# Mutational analysis of a minibinder against adenosylcobinamide kinase

The target was adenosylcobinamide kinase from Synechococcales.

Target sequence: MVAADSPASSGGALAPRRQLVTGPARSGKSRWAEHLARQHPGPVLYVATAGRHLEDPHWQARLEIHRQRRPPHWALAELQEGLAEGLSHLQPTELALVDALGSWVAWGLEQPPLSWQASVEALASAVEACPGRLILVSEQTGWGVVPPTAIGGLFRDRLGALEQELARRCQRSWLVVAGRALDLQAISEPVPR

Starting binder sequence: MTLEEIRKKIERVYGPDKYNLQYQPVDDDEELVETFREALKALEWFLDNGGSAIDAYTALYYAEEAEKKGIAKEELEELKKLIERLQ

This is the structural model for those sequences.
């Protein structure tokens, strides 16, 4: 049983510089990521990576719900192609909440393998070198039925691989499922490369 | 100090807005004033704790919206005081 759930309860340690939050759809993972971001004593930048569905009314409704939940003074940046560069501009006192990696992967799905590998390496390098703090939101898509299409399978493969790559650069990774947040580093062992 | 002068000072200290920052539109006057106050608290905290371009541009955005409506005069004066603390 977990007796303490925050860095402050562990003797005053600062929050980790880089955190990953993953979980299935509708798990509460975005609420958990926002909760973590609210603990940051400095400015928060909300980074939206999902711009391709702006005309879709269902997508607009989901975006509006997210907007209403966030503190009104958190600024928003839309970063898809420019995600890695945008992270390099973050100042040491700032935190970026990147929501979500899946939308960034979806944006890049048409890239051939070598170009995609270069994009992943650039993002991973930007994450590791980021001057500020990061919360990266991902999604668990690989536990269910394998999609019947090649493009759906590619999305799952690329997101899973990206998640592992970025999680290795995070000091804390959270699995959020059924409204509960599990600190993976506290209860797990790293998978060997 | 005008809002344009405030913008120039923010740009001099922090550089231009590299993110093309976006903000929640606030149509209600009372809500706009409250949102502006929240932005000012964040900016003040930031000035006490090492600085952030994001908070400065955020406060400026809500100041510009308030000025267009002719409201939040006390908050506009508070912004000017905070910006005077920038080097």
């Amino acid at each position: 049983m977990v007796a303490a759930d925050s860095p402050a309860s562990s003797g005053g340690a600062l929050a980790p510089r880089r955190q990953l939050v993953t979980g299935p759809a509708r798990s509460g993972k975005s609420r958990w990521a926002e909760h973590l971001a609210r603990q940051h004593p400095g400015p928060v930048l909300y980074v939206a990576t999902a711009g391709r569905h702006l005309e879709d009314p269902h997508w607009q409704a989901r975006l509006e719900i997210h907007r209403q939940r966030r503190p009104p003074h958190w600024a928003l940046a839309e970063l898809q192609e420019g995600l890695a560069e945008g992270l390099s501009h973050l100042q040491p006192t700032e935190l970026a909440l990147v929501d979500a990696l899946g939308s960034w992967v979806a944006w890049g799905l048409e890239q051939p393998p070598l170009s995609w590998q270069a994009s992943v390496e650039a993002l991973a390098s930007a994450v590791e070198a980021c001057p500020g703090r990061l919360i990266l939101v991902s999604e668990q898509t690989g536990w269910g039925v394998v999609p019947p299409t090649a493009i759906g399978g590619l999305f799952r493969d690329r997101l899973g691989a990206l998640e592992q790559e970025l999680a290795r650069r995070c000091q804390r990774s959270w699995l959020v499922v059924a409204g509960r947040a599990l600190d993976l580093q506290a209860i797990s062992e790293p998978v060997p490369r | 100090m005008t809002l344009e002068e405030i913008r120039k000072k923010i740009e001099r200290v922090y550089g231009p807005d590299k993110y093309n920052l976006q903000y929640q539109p606030v149509d209600d006057d009372e809500e706009l004033v409250e949102t502006f106050r929240e932005a000012l608290k964040a900016l003040e905290w930031f000035l006490d704790n090492g600085g952030s371009a994001i908070d400065a541009y955020t406060a400026l955005y809500y100041a510009e919206e308030a000025e267009k409506k002719g409201i939040a005069k006390e908050e506009l004066e508070e912004l000017k005081k905070l910006i005077e603390r920038l080097q």

All structures and binding changes described here were computational predictions, not experimental observations.

## 1. D55A

The first mutation, D55A, replaced an aspartate in binder helix 3 that rested against target P43. According to the model, binding rose sharply relative to the starting design, and the variant became the baseline. Alanine kept the P43 contact, while the backbones of binder A53 and I54 gained hydrogen bonds to target E94. Removing a carboxylate from beside a nonpolar proline ring probably lowered the cost of shedding water and let the helix settle near the acidic E94.

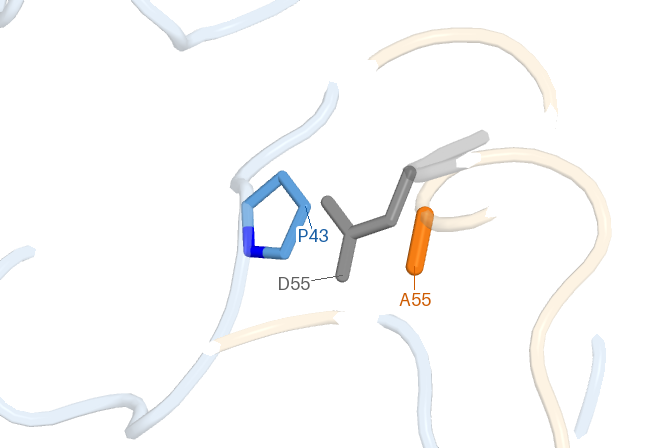
D55A beside target P43, with the old side chain in gray, the new one in orange and target residues in blue. Throughout, dashed lines are the polar contacts of just the one model drawn; the text counts only contacts that most of the models share.

## 2. V26Y

V26Y enlarged a binder loop residue that only grazed target P72. The variant was predicted to bind more avidly than the baseline and was carried forward. The tyrosine made no persistent target contact, and binder Y62 lost its contact with target H73, so the contacts did not explain the gain.

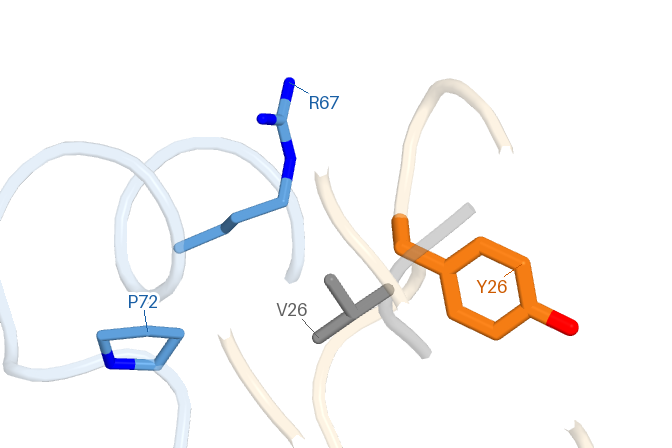
V26Y with target R67 and P72.

## 3. Q24H

Binder loop residue Q24 lay against target R67 and P72 and hydrogen-bonded to the R67 backbone. When modeled, Q24H appeared to impair binding severely, and glutamine was retained. Histidine made the same contacts, leaving the loss unexplained, although a rigid ring may have suited this site less well than a flexible amide.

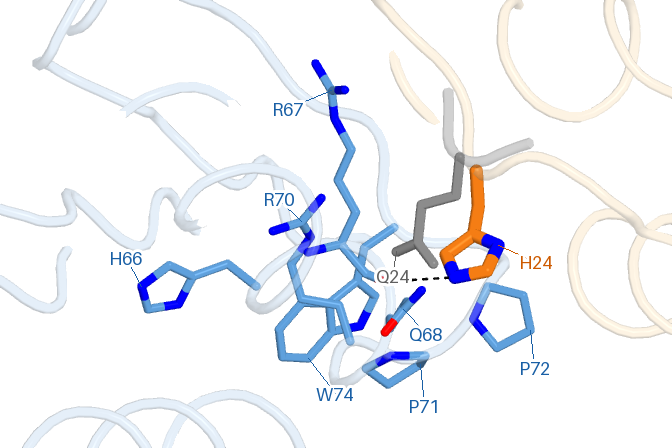
Q24H among target residues including R67, R70, P71 and P72.

## 4. W45F

W45F reduced the size of an aromatic residue in binder helix 2 that covered target P41 and G42. Predicted binding fell relative to the baseline, which stayed unchanged. Phenylalanine reached only P41, although binder F46 gained contact with target P41, and binder S52 and I54 with target P43. These additions apparently did not compensate for losing the broader indole ring.

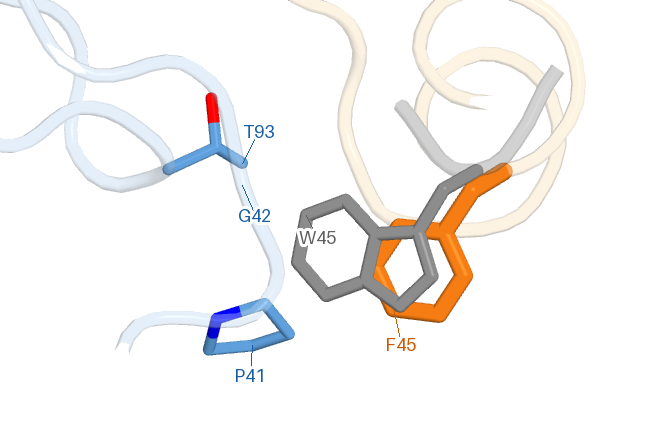
W45F with target P41, G42 and T93.

## 5. F46A

F46A removed the neighboring ring in helix 2, which touched target G42, P43 and T93. This variant was expected to bind far more avidly than the baseline, and replaced it. Alanine contacted only P43, but binder W45 now also reached target H40 and T93. The bulky phenylalanine had plausibly kept the tryptophan from seating fully.

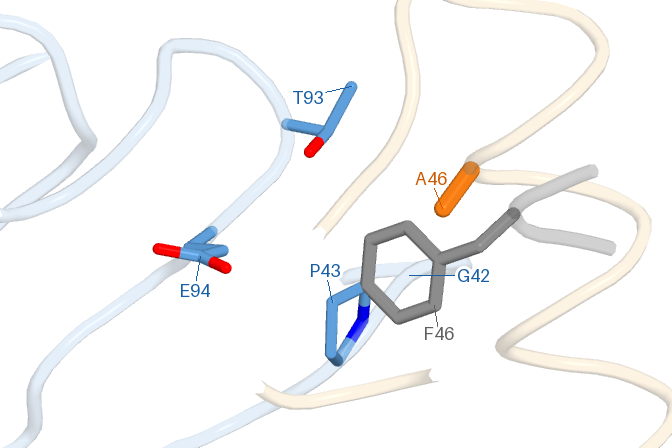
F46A with target G42, P43, T93 and E94.

## 6. N49D

This step modeled N49D at a helix 2 position that brushed target T93. Predicted binding appeared unaffected, and the mutation was not kept. Aspartate remained just as peripheral. Elsewhere, binder Q24 gained contact with target P72 and a hydrogen bond to the target W74 backbone, and binder A42 met target P43, without evident benefit.

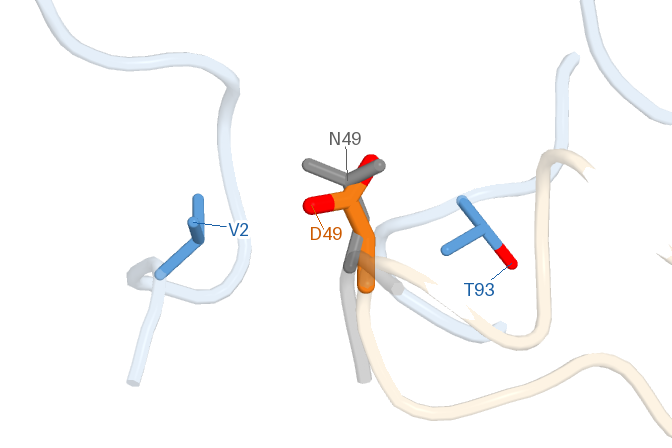
N49D with target V2 and T93.

## 7. A53T

A53T altered a helix 3 residue whose backbone hydrogen-bonded to target Q91 and E94. In the model, binding moved neither up nor down, so alanine stayed. Threonine preserved these bonds and added a side-chain bond to Q91, which perhaps only replaced one to water.

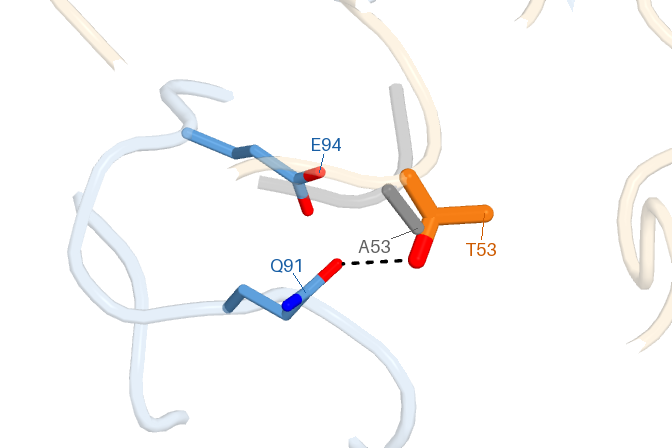
A53T with target Q91 and E94.

## 8. Q22E

Q22E placed a charge on a binder loop residue that leaned on target L76 and paired with it backbone to backbone. The variant was predicted to bind about as well as the baseline and was set aside. Glutamate kept both interactions while lying near the like-charged target E78. The main-chain hydrogen bond probably mattered more than the side-chain charge.

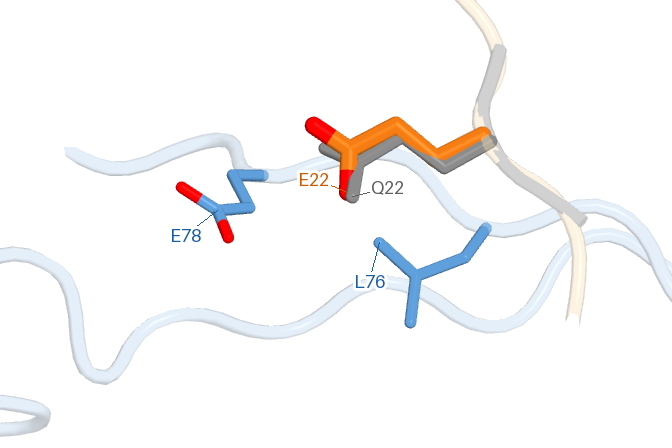
Q22E with target L76 and E78.

## 9. E38K

E38K reversed the charge of a helix 2 residue lying against target H73. It appeared to leave modeled binding intact, and the baseline stood. Lysine made the same contact, suggesting that the contact depended on the aliphatic stretch common to both side chains.

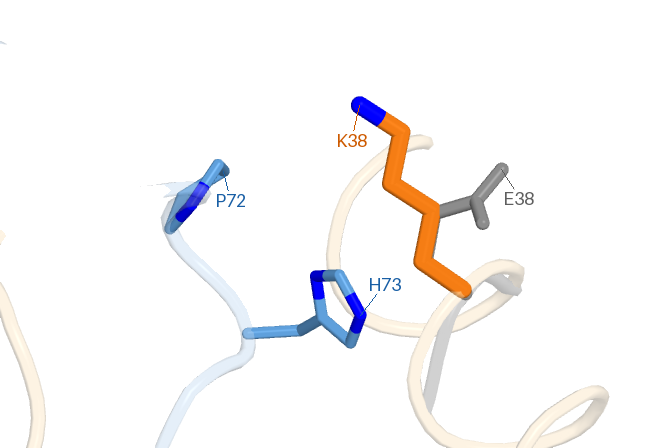
E38K with target P72 and H73.

## 10. Y19F

Y19F removed the hydroxyl from a binder loop tyrosine that nestled among target L45, A77, L79 and G86 and hydrogen-bonded to the backbones of target G86 and L90. Computed binding held level, and tyrosine was kept. Phenylalanine lost the hydrogen bonds but retained the packing and extended it to target H89 and L90. Either the ring supplied most of the interaction, or the added packing offset the loss.

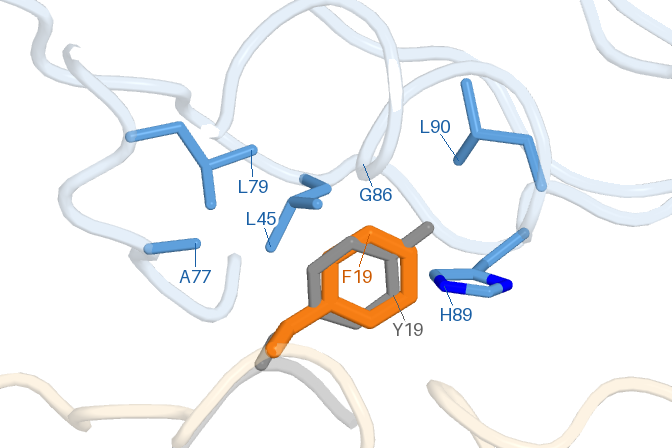
Y19F among target L45, A77, L79, G86, H89 and L90.

## 11. K18T

K18T shortened a binder loop residue that rested on target H89. The variant was expected to bind much like the baseline and was not adopted. Threonine scarcely reached H89, which suggested that the lysine contact contributed little.

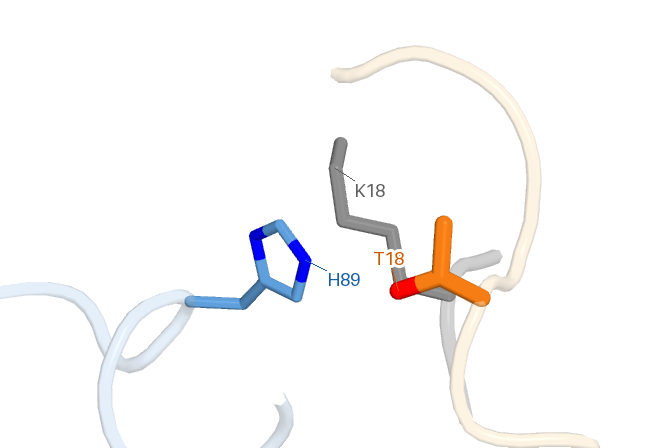
K18T beside target H89.

## 12. A55V

A55V added bulk to the helix 3 alanine facing target P43. In the model it seemed to have no effect on binding, and alanine remained. Valine still touched P43, as binder W45 and S52 now did too. W45 lost target H40, and binder Q24 shifted its packing from target R67 to P72. Since valine is close to aspartate in size, the gain in step 1 more likely came from removing charge than from making room.

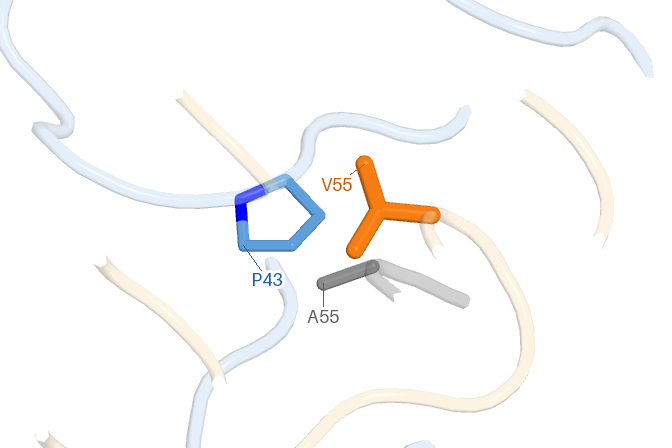
A55V beside target P43.

## 13. N20S

N20S trimmed a binder loop residue in marginal contact with target L76. Predicted binding neither rose nor fell, and the baseline was retained. Serine was equally marginal, consistent with a minor role for this side chain.

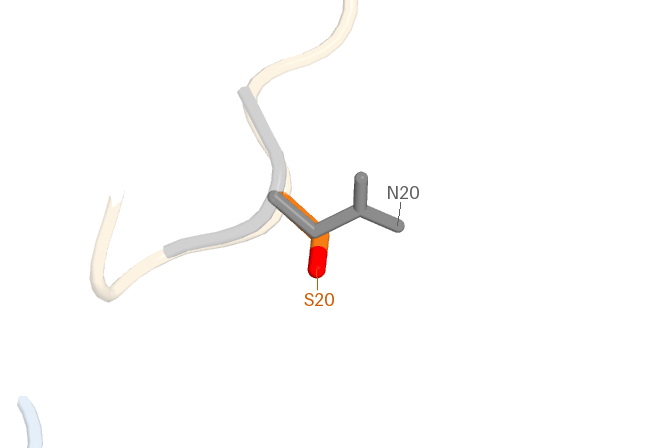
N20S, with no target residue near enough to be drawn.

## 14. A39H

A39H introduced a ring at a helix 2 position that skimmed target H73. The variant was predicted to match the baseline in binding and was not carried forward. Histidine hydrogen-bonded to the H73 backbone. Binder E31 also bonded to H73, binder E34 formed a salt bridge with target R70, and binder A42 met target G42. However, binder Q24 lost its bond to the target P71 backbone, and binder T35 and E38 lost contact with target P72 and H73, respectively. The gains and losses may have canceled.

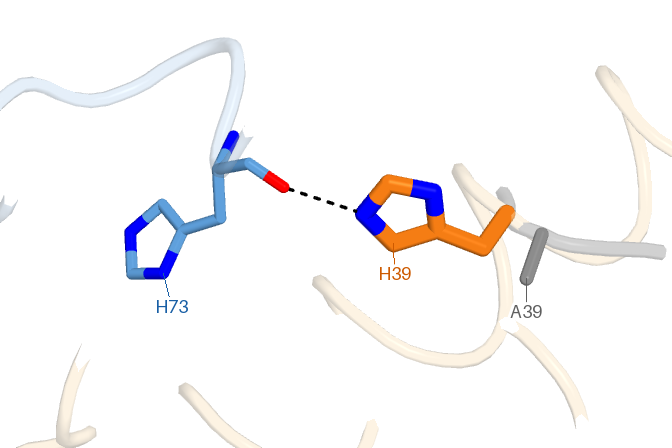
A39H beside target H73.

## 15. W45F

W45F was tested again, now alongside binder A46, with the tryptophan spanning target H40, P41, G42 and T93. Modeled binding appeared unchanged, and tryptophan stayed. Phenylalanine held P41 and G42, and binder Q24 gained contact with target P72. Unlike in step 4, the smaller ring kept G42, perhaps because the neighboring alanine allowed a closer approach.

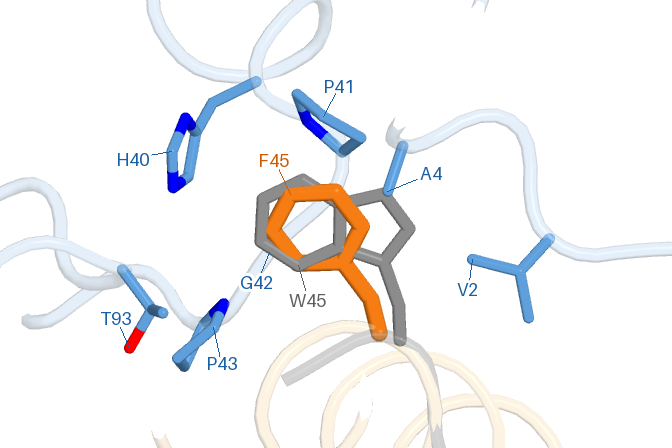
W45F with target residues including H40, P41, G42 and T93.

## 16. E31V

E31V replaced an acidic helix 2 residue at the fringe of target P72. By the model's estimate, binding did not shift, and the mutation was dropped. Valine had no lasting target contact. Binder Y26 now touched P72, and binder Q24 exchanged a hydrogen bond to the target P71 backbone for one to that of R67, apparently an even trade.

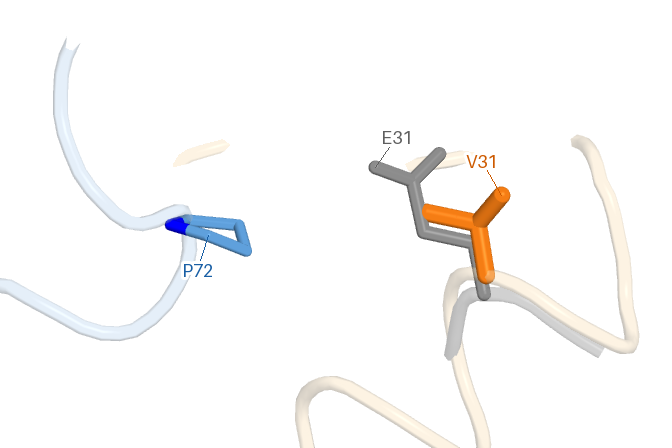
E31V with target P72.

## 17. A42N

A42N put an amide on a helix 2 residue that lightly met target P41, G42 and P43. The variant was expected to bind about as well as the baseline, which was kept. Asparagine hydrogen-bonded to target H73, while binder W45 traded target H40 for P43. The new bond may only have repaid the cost of desolvating the amide.

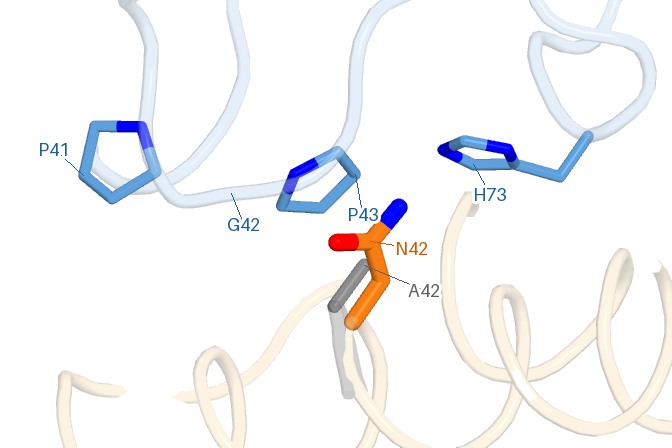
A42N with target P41, G42, P43 and H73.

## 18. N49R

N49R placed a long, basic side chain at the helix 2 position bordering target T93. It appeared to leave computed binding unaltered and was not retained. Arginine also made only glancing contact, although binder A46 now reached T93. Amide, acid and base had all fared alike, suggesting a largely solvent-facing position.

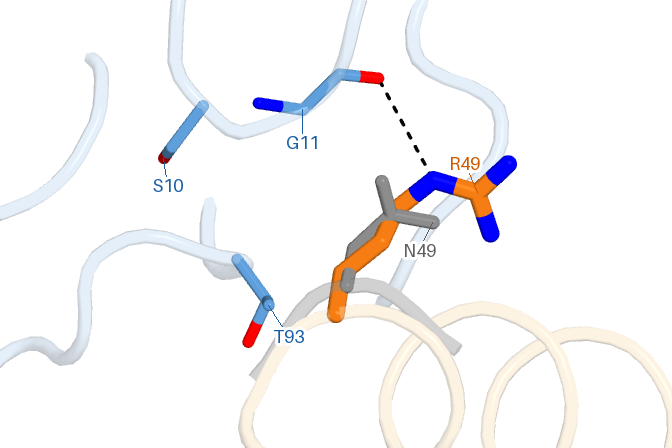
N49R with target S10, G11 and T93.

## The resulting design and the target's preferences

The best-ranked design was D55A+V26Y+F46A, which was predicted to bind far better than the starting sequence.

Final binder sequence: MTLEEIRKKIERVYGPDKYNLQYQPYDDDEELVETFREALKALEWALDNGGSAIAAYTALYYAEEAEKKGIAKEELEELKKLIERLQ

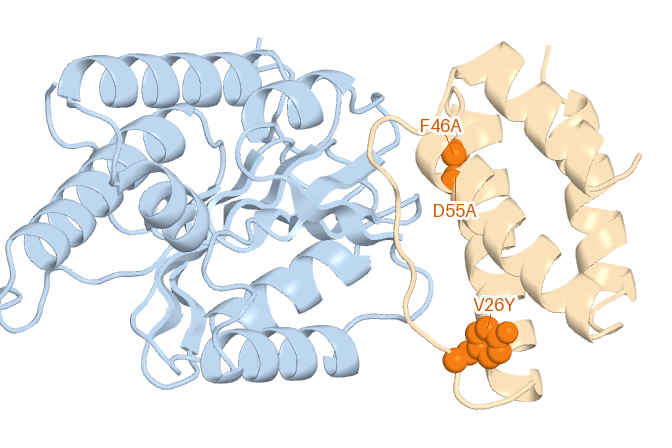
The final complex, with the target in pale blue, the binder in pale orange and side chains that differ from the start as orange spheres.

In the binder loop, the predictions favored glutamine over histidine at position 24, beside the target backbone from R67 to P72, and tyrosine over valine at 26, for unclear reasons. Either tyrosine or phenylalanine at 19 covered the hydrophobic patch at target L45, A77 and L79. Main-chain hydrogen bonds joined binder 22 to target L76, binder 53 to target Q91 and E94, and binder 54 to E94, and the substitutions tried at 22 and 53 were tolerated.

Opposite target H40 to P43, the predictions favored compact nonpolar side chains: alanine at binder 46 and alanine or valine at 55. Tryptophan was the safer aromatic at 45, since phenylalanine matched it only once 46 was small. The features to avoid were a bulky ring at 46, a carboxylate at 55 and histidine at 24. Extra side-chain hydrogen bonds and charge changes around the rim brought no predicted advantage.